Antibody Fv variants against a Sutterellaceae helix-turn-helix transcriptional regulator

The site on this Sutterellaceae helix-turn-helix transcriptional regulator posed a mixed chemical problem. Hydrophobic helical side chains lay among arginines, lysine and exposed loop backbone, so a binder had to cover nonpolar surface while accommodating charges and hydrogen-bonding groups. All structures and changes in binding described here were computed, not measured.

Target sequence: MKSEAKFLTRKEVAERLRVSKSTVERMEAAGDIIGIVGFGNKKLYLEADVEKLLDNMCEQIHNRKKAVARLNTI

Starting Fv: VH: QVQLVQSGAEVKKPGASVKVSCKAFGYNFLENNIHWVRQAPGQGLEWVGWINPGKGETNYAQKFQGRVTMTRDTSISTAYMELSRLRSDDTAVYYCARTVYPTGIPFIWGQGTMVTVSS VL: DIQMTQSPSSVSASVGDRVTIACRASESVFAFINWYQQRPGKAPQLLIYAEDTLASGVPSRFSGSGSGTDFTLTINSLQPEDFATYYCQQDMFHFITFGGGTKLEIK

A model of the two together, with the target as the first chain:
């Protein structure tokens, strides 16, 4: 039987994303990721959710490069 | 043609509030976020926040939390930014800007609204 | 908060020069980096988005590059209309931060 659940600490999320812990906190407050309080009152995050976030970011960058943008004209 | 037209210049005393409007033309107002960005005289650009005009969801820069309120009136395709408890260092040109397609980068800018705060 | 640090704050250059402007993010912003040009008395205009993609109508003498935290804007043969202030800007995770700006002046 294979375990599907793997959890990351806030520090590990920050390292994976190459951002600060305070940025992870702001992302959670904005609903971009969901944290769960684990044993010892540590906040934990599903690795699968972090991987999905990264996939969505890559997709956003790709879609932006396809978008047509123009100089602002007033 | 897509265009954002802002309300006129304002002169305010410290402690007052100001409400700047931004009327959208030439596109479906609900499709794109509206950002607010200010620029003090001789200074750089400073992001204030954005509003999603569909659901009215807002996101403010930490510096402005508790002093700024962004609203909209979808019936007249107009976004608003209200800044309270004004200080002299709030003197700036305030811009609204619509995003590129559904993504969140400022692209089409209004002409700017000068807000002067002086005693 | 993700801070964007631009350098230099100003640069003097002549028509025809190659100019490079740097922008450093305090945290990784991947390719969520944009560049704006602002002429005196005018609203900013989008120049480059998604790190290296020119906005429609922007001359090919402009280019952008980067590595997740360190980004550059290059102008490869400065023209008279390019004398302006340039801003980098990140837009990762619903939050926007501008760099402090780089004023490009005629030498």
């Amino acid at each position: 039987m294979k375990s599907e659940a793997k959890f990351l600490t806030r520090k590990e999320v920050a390292e994976r994303l190459r951002v600060s812990k305070s940025t992870v906190e702001r992302m959670e407050a904005a609903g971009d990721i969901i944290g769960i309080v684990g044993f010892g009152n540590k906040k934990l995050y599903l690795e699968a959710d972090v991987e999905k976030l990264l996939d969505n970011m890559c997709e956003q960058i790709h879609n932006r490069k396809k978008a047509v943008a123009r100089l602002n004209t007033i | 043609q897509v265009q954002l037209v802002q309300s006129g210049a304002e002169v305010k005393k410290p402690g007052a509030s100001v409400k700047v409007s931004c009327k959208a033309f030439g596109y479906n107002f609900l499709e794109n976020n509206i950002h607010w960005v200010r620029q003090a005289p001789g200074q750089g650009l400073e992001w204030v926040g954005w509003i999603n005009p569909g659901k009215g969801e807002t996101n403010y820069a930490q510096k402005f939390q508790g002093r700024v309120t962004m609203t909209r009136d979808t019936s007249i395709s107009t976004a608003y930014m209200e800044l309270s408890r004004l200080r002299s260092d709030d003197t700036a040109v305030y811009y609204c800007a619509r995003t590129v397609y559904p993504t969140g980068i400022p692209f089409i800018w209004g002409q700017g609204t000068m807000v002067t705060v002086s005693s | 908060d993700i801070q964007m640090t631009q350098s230099p704050s100003s640069v003097s250059a002549s028509v025809g020069d190659r100019v490079t402007i740097a922008c450093r993010a305090s945290e990784s912003v991947f390719a969520f980096i944009n560049w704006y040009q602002q002429r005196p008395g005018k609203a900013p205009q989008l120049l480059i988005y998604a790190e290296d993609t020119l906005a429609s109508g922007v001359p090919s003498r402009f280019s952008g590059s980067g590595s997740g935290t360190d980004f550059t804007l290059t102008i490869n043969s400065l023209q008279p209309e390019d004398f302006a202030t340039y801003y980098c800007q990140q837009d990762m995770f619903h939050f926007i931060t501008f760099g402090g700006g780089t004023k490009l002046e005629i030498k």

HC and LC mark the binder's heavy and light chains, each numbered sequentially rather than by an antibody scheme. Every variant was compared with its parent, the best design up to that point.

1. LC S28A with LC F32P was predicted to impair binding. In the parent's CDR-L1, LC S28 made a backbone hydrogen bond with target R18, and LC F32 covered target M57, Q60, I61 and R64. The variant could not be placed reliably. Proline removed the aromatic ring and may have distorted the loop, but neither mutation was tested alone.

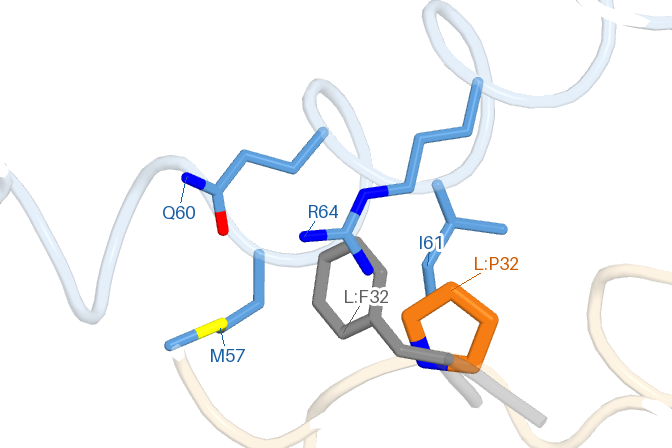
LC F32P, with the old side chain in gray, the new one in orange and target M57, Q60, I61 and R64 in blue. In every panel, a dashed line is a polar contact in that particular model; the text goes by what most predictions agree on, which may be fewer bonds.

2. Pairing LC E27L with LC Y49T was expected to hurt. LC E27 in CDR-L1 had hydrogen-bonded to target S20 and T23, and framework LC Y49 to the backbone of target A67. No dependable binding mode emerged, plausibly because leucine's side chain cannot hydrogen-bond and threonine lacks tyrosine's reach.

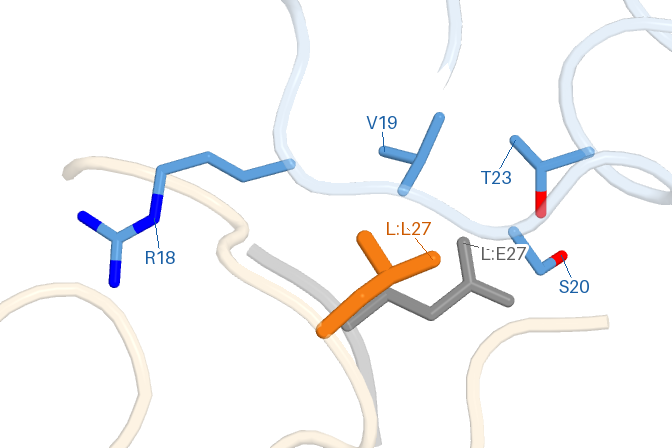
LC E27L, laid onto the parent's pose, beside target R18, V19, S20 and T23.

3. LC F93L and LC F95Q, both in CDR-L3, were predicted to improve binding and were carried forward. LC L93 kept the contact with target M27 but not M57, while LC Q95 only grazed target R26, where the ring had rested. The LC D1 salt bridge to target R26 and the HC Y101 contact with target A67 also disappeared. These losses did not explain the gain.

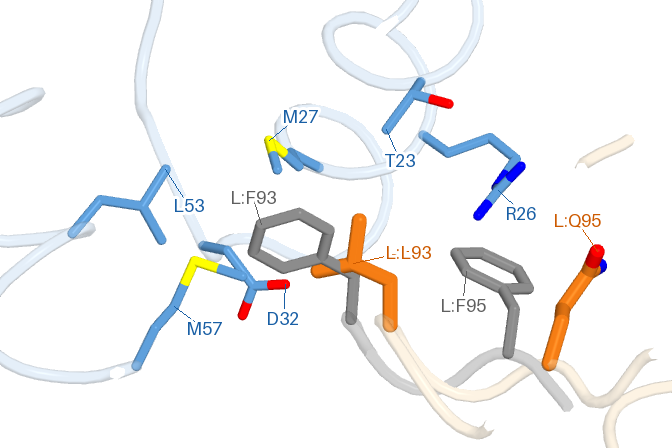
LC F93L and LC F95Q near target R26, M27 and M57.

4. LC A31L with LC L93R was expected to hurt badly. LC A31 in CDR-L1 had sat against target I61, and LC L93 against target M27. The variant's placement was uncertain. Crowding at the first position or a positive charge near target R26 could each have contributed.

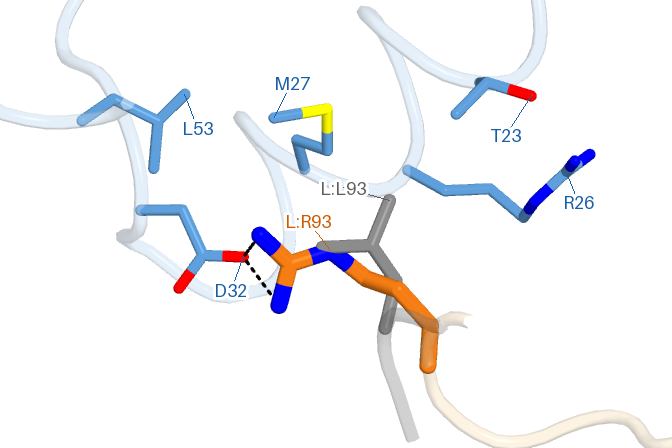
LC L93R among target T23, R26, M27 and D32.

5. LC A31F alone was predicted to impair binding severely. An aromatic ring replaced the methyl group that had met target I61, and no credible complex resulted. This suggested that the loop lay too close to the helix to admit a large side chain.

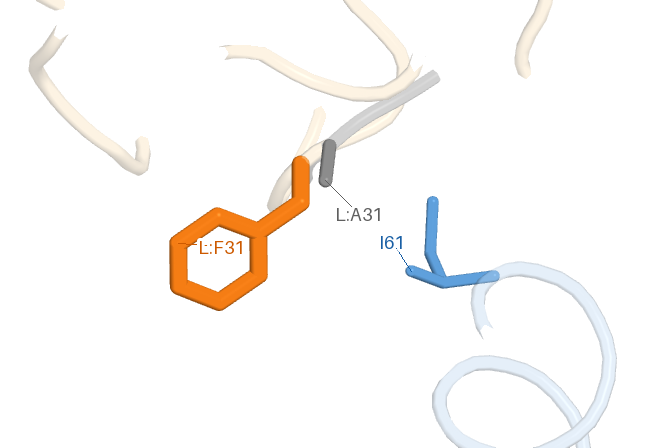
LC A31F beside target I61.

6. HC F107E in CDR-H3 was predicted to leave binding about the same, so the parent stayed. The phenylalanine had spanned target A69, R70 and L71. Glutamate retained only R70 but formed a salt bridge with it, and LC Y49 picked up target K65. The charge pairing may have offset the lost nonpolar coverage.

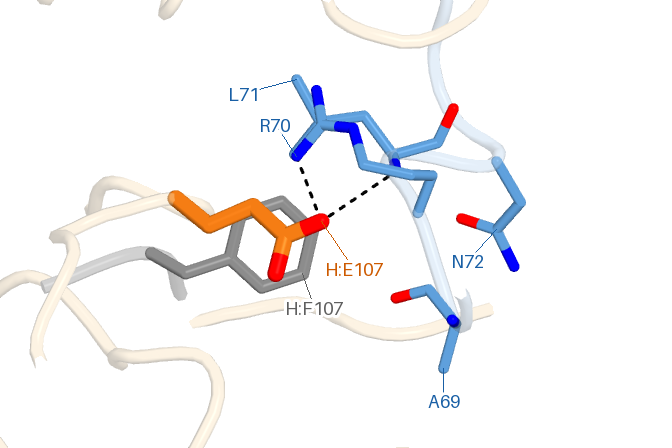
HC F107E alongside target A69, R70, L71 and N72.

7. HC I105D, LC E27L and LC F32Y together were expected to hurt greatly. HC I105 in CDR-H3 had only brushed target R64, whereas LC E27 had bonded to target S20 and T23, and LC F32 had lain across the helix around target I61. Losing those bonds or burying a new hydroxyl could have been costly, but no reliable structure was available to show it.

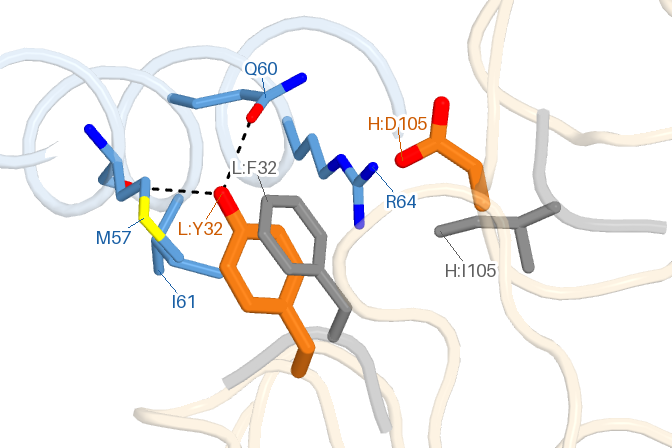
LC F32Y and HC I105D with target M57, Q60, I61 and R64.

8. LC D91F in CDR-L3 was predicted to impair binding sharply. The aspartate had formed a salt bridge with target R64, and the variant had no trustworthy placement. The arginine probably needed its acidic partner, although the ring's bulk may also have mattered.

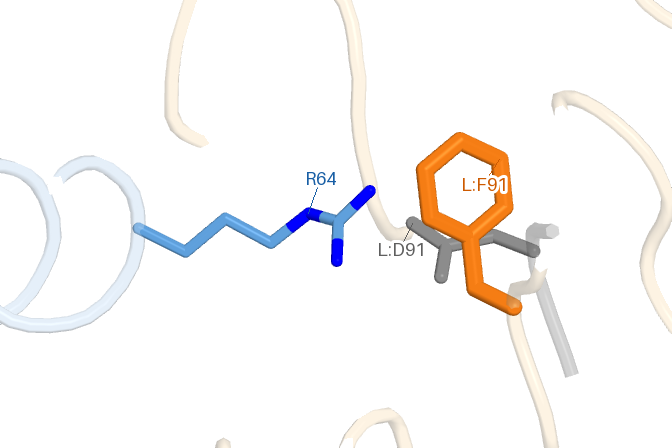
LC D91F next to target R64.

9. LC H94D, also in CDR-L3, was expected to help and became part of the parent. The histidine had been at the margin of target A30 and D32, and aspartate made no consistent contact. Elsewhere, HC V100 gained target L71 and LC S56 gained target N72, while HC T103 lost target R64. Negative charge may have suited the nearby target R26, though no direct pairing appeared at this stage.

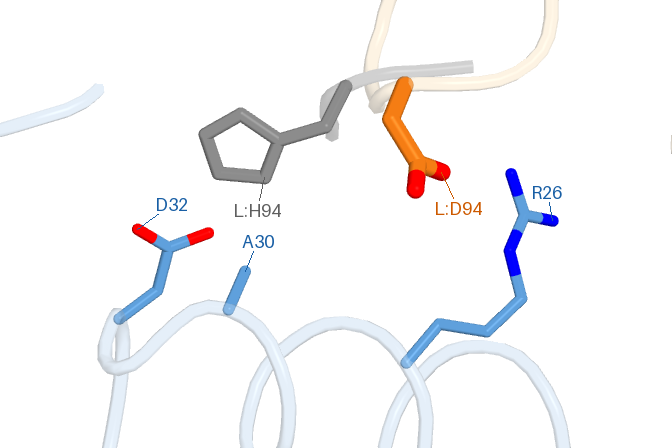
LC H94D near target R26, A30 and D32.

10. Combining LC A31V, LC T53W and LC M92F was predicted to impair binding severely. In the parent, LC A31 met target I61, LC T53 in CDR-L2 skimmed target K65, and LC M92 in CDR-L3 rested on target M57. Every replacement was larger, and the binding mode became uncertain. Crowding near target I61 would fit variant 5, but was not isolated here.

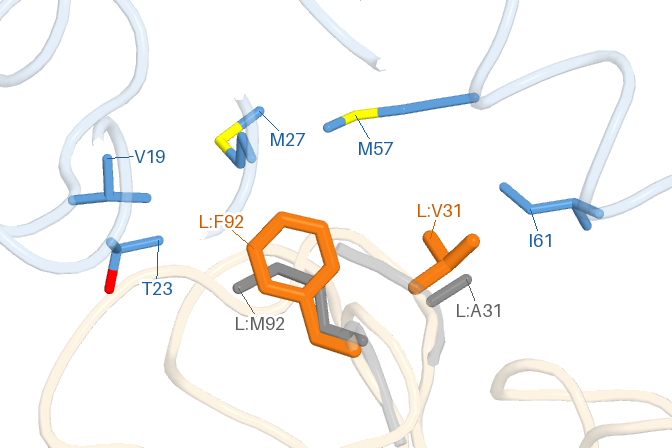
LC M92F and LC A31V with target M27, M57 and I61.

11. On its own, LC S28I was expected to hurt badly. Serine had lain against target R18, their backbones joined by a hydrogen bond, and the variant could not be positioned with confidence. Isoleucine has the same backbone groups, so its bulky, beta-branched side chain may have disturbed the geometry that the bond required.

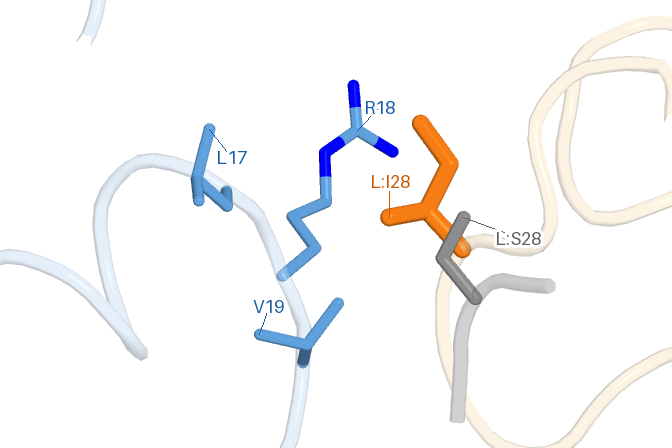
LC S28I beside target L17, R18 and V19.

12. HC V100H and HC P102E in CDR-H3, with LC M92L, were predicted to improve binding, and all were kept. HC H100 exchanged valine's contact with target L71 for A67, V68 and A69, hydrogen-bonding to the V68 backbone. HC E102 reached target A67, whereas proline had made no lasting contact, and HC T103 and HC I105 engaged target R64. LC L92 gave up target M57 and bonded through its backbone to target R26, while LC F30 lost target L17 and L54, and LC S56 lost target N72. Closer CDR-H3 engagement plausibly outweighed the losses, but no single mutation could be credited.

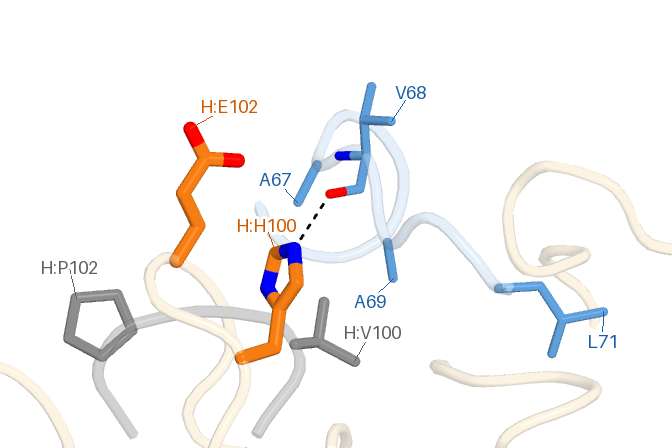
HC V100H and HC P102E along target A67, V68, A69 and L71.

13. LC T53W, LC A55W and LC L93V were together expected to hurt greatly. LC W53 still met target K65, and LC V93 still met target R26 and M27. In CDR-L2, LC W55 lay against target V68, whereas alanine had just reached A69. LC F30 traded target V19 for L17 and L54. The largely preserved contacts did not account for so large a penalty.

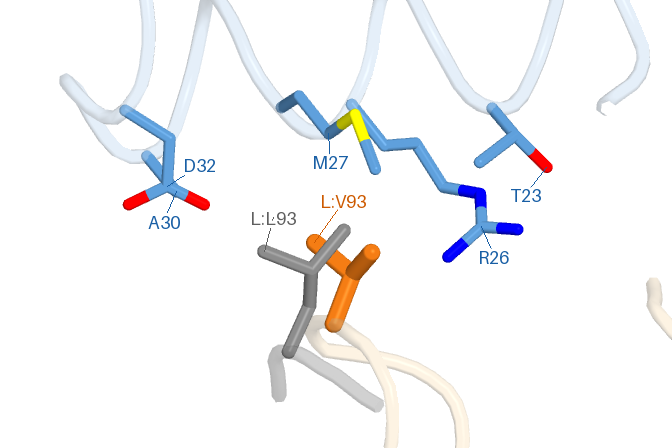
LC L93V among target T23, R26, M27, A30 and D32.

14. HC F107L with LC D91F was predicted to impair binding. Leucine lost the hold on target A69, R70 and L71, and LC F91 replaced the salt bridge to target R64 with glancing contact there and at I61. HC T103 and HC I105 also let go of that arginine. This agreed with variant 8, although the penalty was smaller and the leucine's share was unknown.

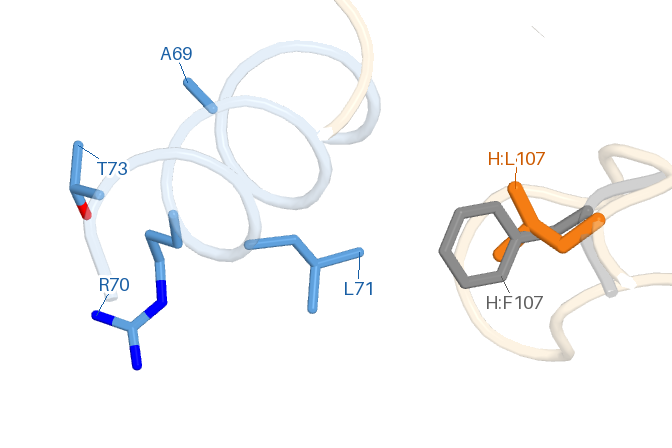
HC F107L with target A69, R70, L71 and T73.

15. LC A31P was expected to hurt severely. Alanine had fitted against target I61, and the variant yielded no convincing complex. Proline is compact, but it restricts the backbone and removes an amide hydrogen, so loop shape probably mattered here as well as size.

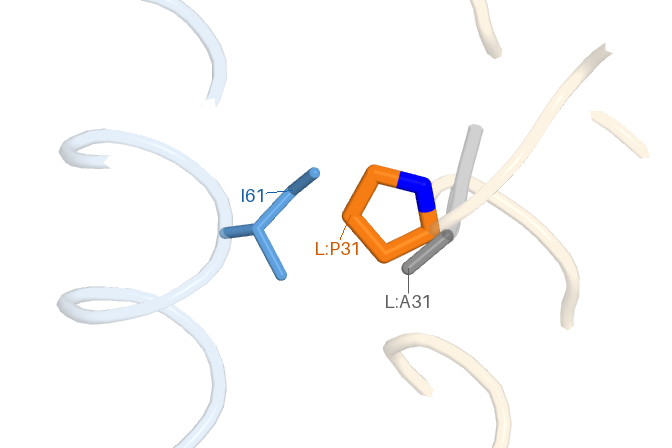
LC A31P, laid onto the parent's pose, beside target I61.

16. LC E27Y with LC A55K was predicted to impair binding greatly. Tyrosine displaced the carboxylate that had bonded to target S20 and T23, while lysine added positive charge near target A69, in a basic stretch that alanine had scarcely contacted. Either could have been responsible, and the variant's placement was unresolved.

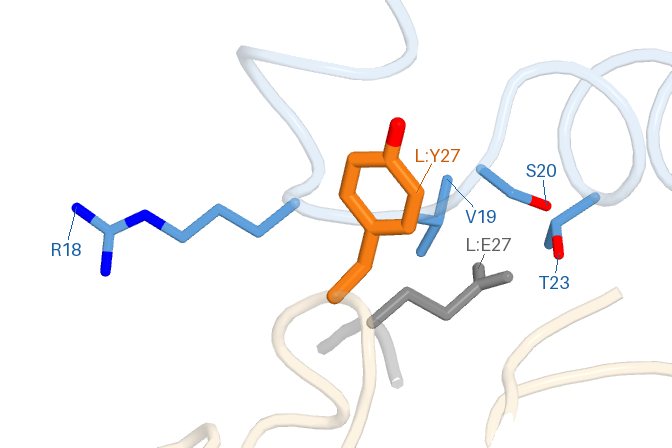
LC E27Y near target R18, V19, S20 and T23.

17. LC S28T with LC A50P was expected to hurt badly. Threonine preserved the backbone bond and contact with target R18. LC P50 kept alanine's contact with target K65 and added R64, which HC I105 lost. Strain from beta-branching in CDR-L1 or proline in CDR-L2 was possible, but the contacts gave little explanation.

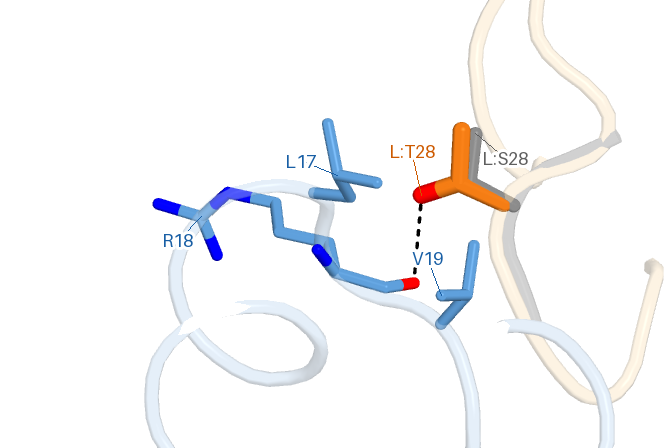
LC S28T alongside target L17, R18 and V19.

18. HC I105D, LC S28E and LC L92W were predicted to impair binding severely. HC D105 lost target R64, and LC E28 kept only its backbone bond with target R18. LC W92 leaned on target M27 instead of bonding to R26. The Fv shifted, separating LC F30 from target V19 and LC F32 from target M57, perhaps to make room for tryptophan, though the effects could not be separated.

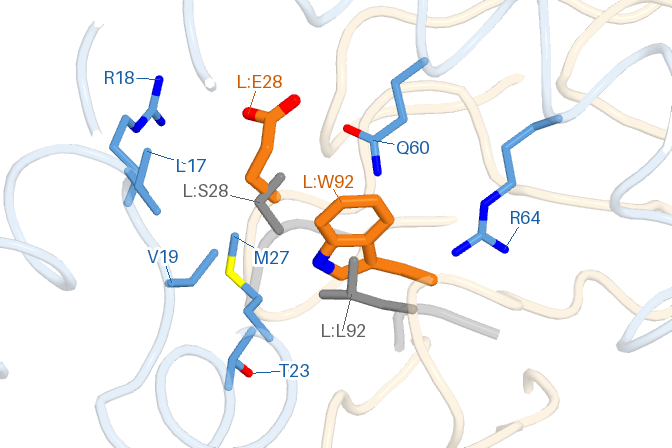
LC S28E and LC L92W with target R18, V19, T23 and M27.

The best design was variant 12, carrying HC V100H and P102E and LC M92L, F93L, H94D and F95Q. It was predicted to bind far better than the starting Fv, with moderate confidence in the modelled interface.

Final Fv: VH: QVQLVQSGAEVKKPGASVKVSCKAFGYNFLENNIHWVRQAPGQGLEWVGWINPGKGETNYAQKFQGRVTMTRDTSISTAYMELSRLRSDDTAVYYCARTHYETGIPFIWGQGTMVTVSS VL: DIQMTQSPSSVSASVGDRVTIACRASESVFAFINWYQQRPGKAPQLLIYAEDTLASGVPSRFSGSGSGTDFTLTINSLQPEDFATYYCQQDLLDQITFGGGTKLEIK

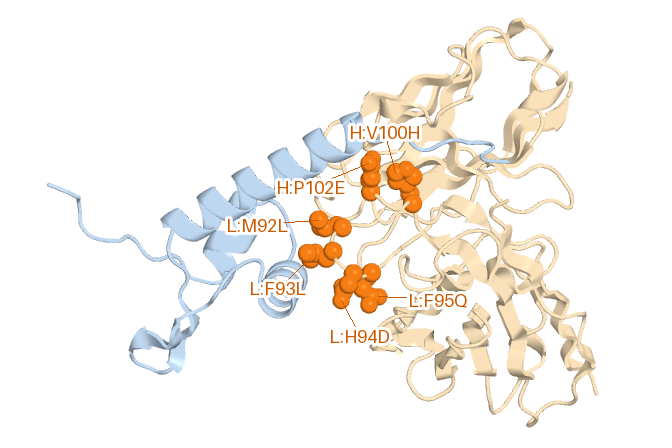
The final complex, with the target in pale blue, the binder in pale orange and side chains that differ from the start as orange spheres.

The predictions favored acidic partners for the target's basic residues: LC D91 for R64, LC D52 for K65 and LC D94 for R26, a salt bridge present in the final model. Of these, LC D52 was never varied. In CDR-L1 they favored glutamate at LC 27 for target S20 and T23, small residues at LC 28 and 31 beside target R18 and I61, and phenylalanine at LC 32 across the helix. The evidence for LC 27 and 32 came only from combined mutations.

Also as combinations, they favored leucines at LC 92 and 93 with glutamine at LC 95 near target R26 and M27, and HC H100 and E102 along target A67 to A69. At HC 107, either phenylalanine or glutamate served target R70. The clearest things to avoid were bulk or proline at LC 31, isoleucine at LC 28 and an aromatic ring in place of LC D91. Every variant that introduced proline or tryptophan was also predicted to bind worse, though usually alongside other mutations.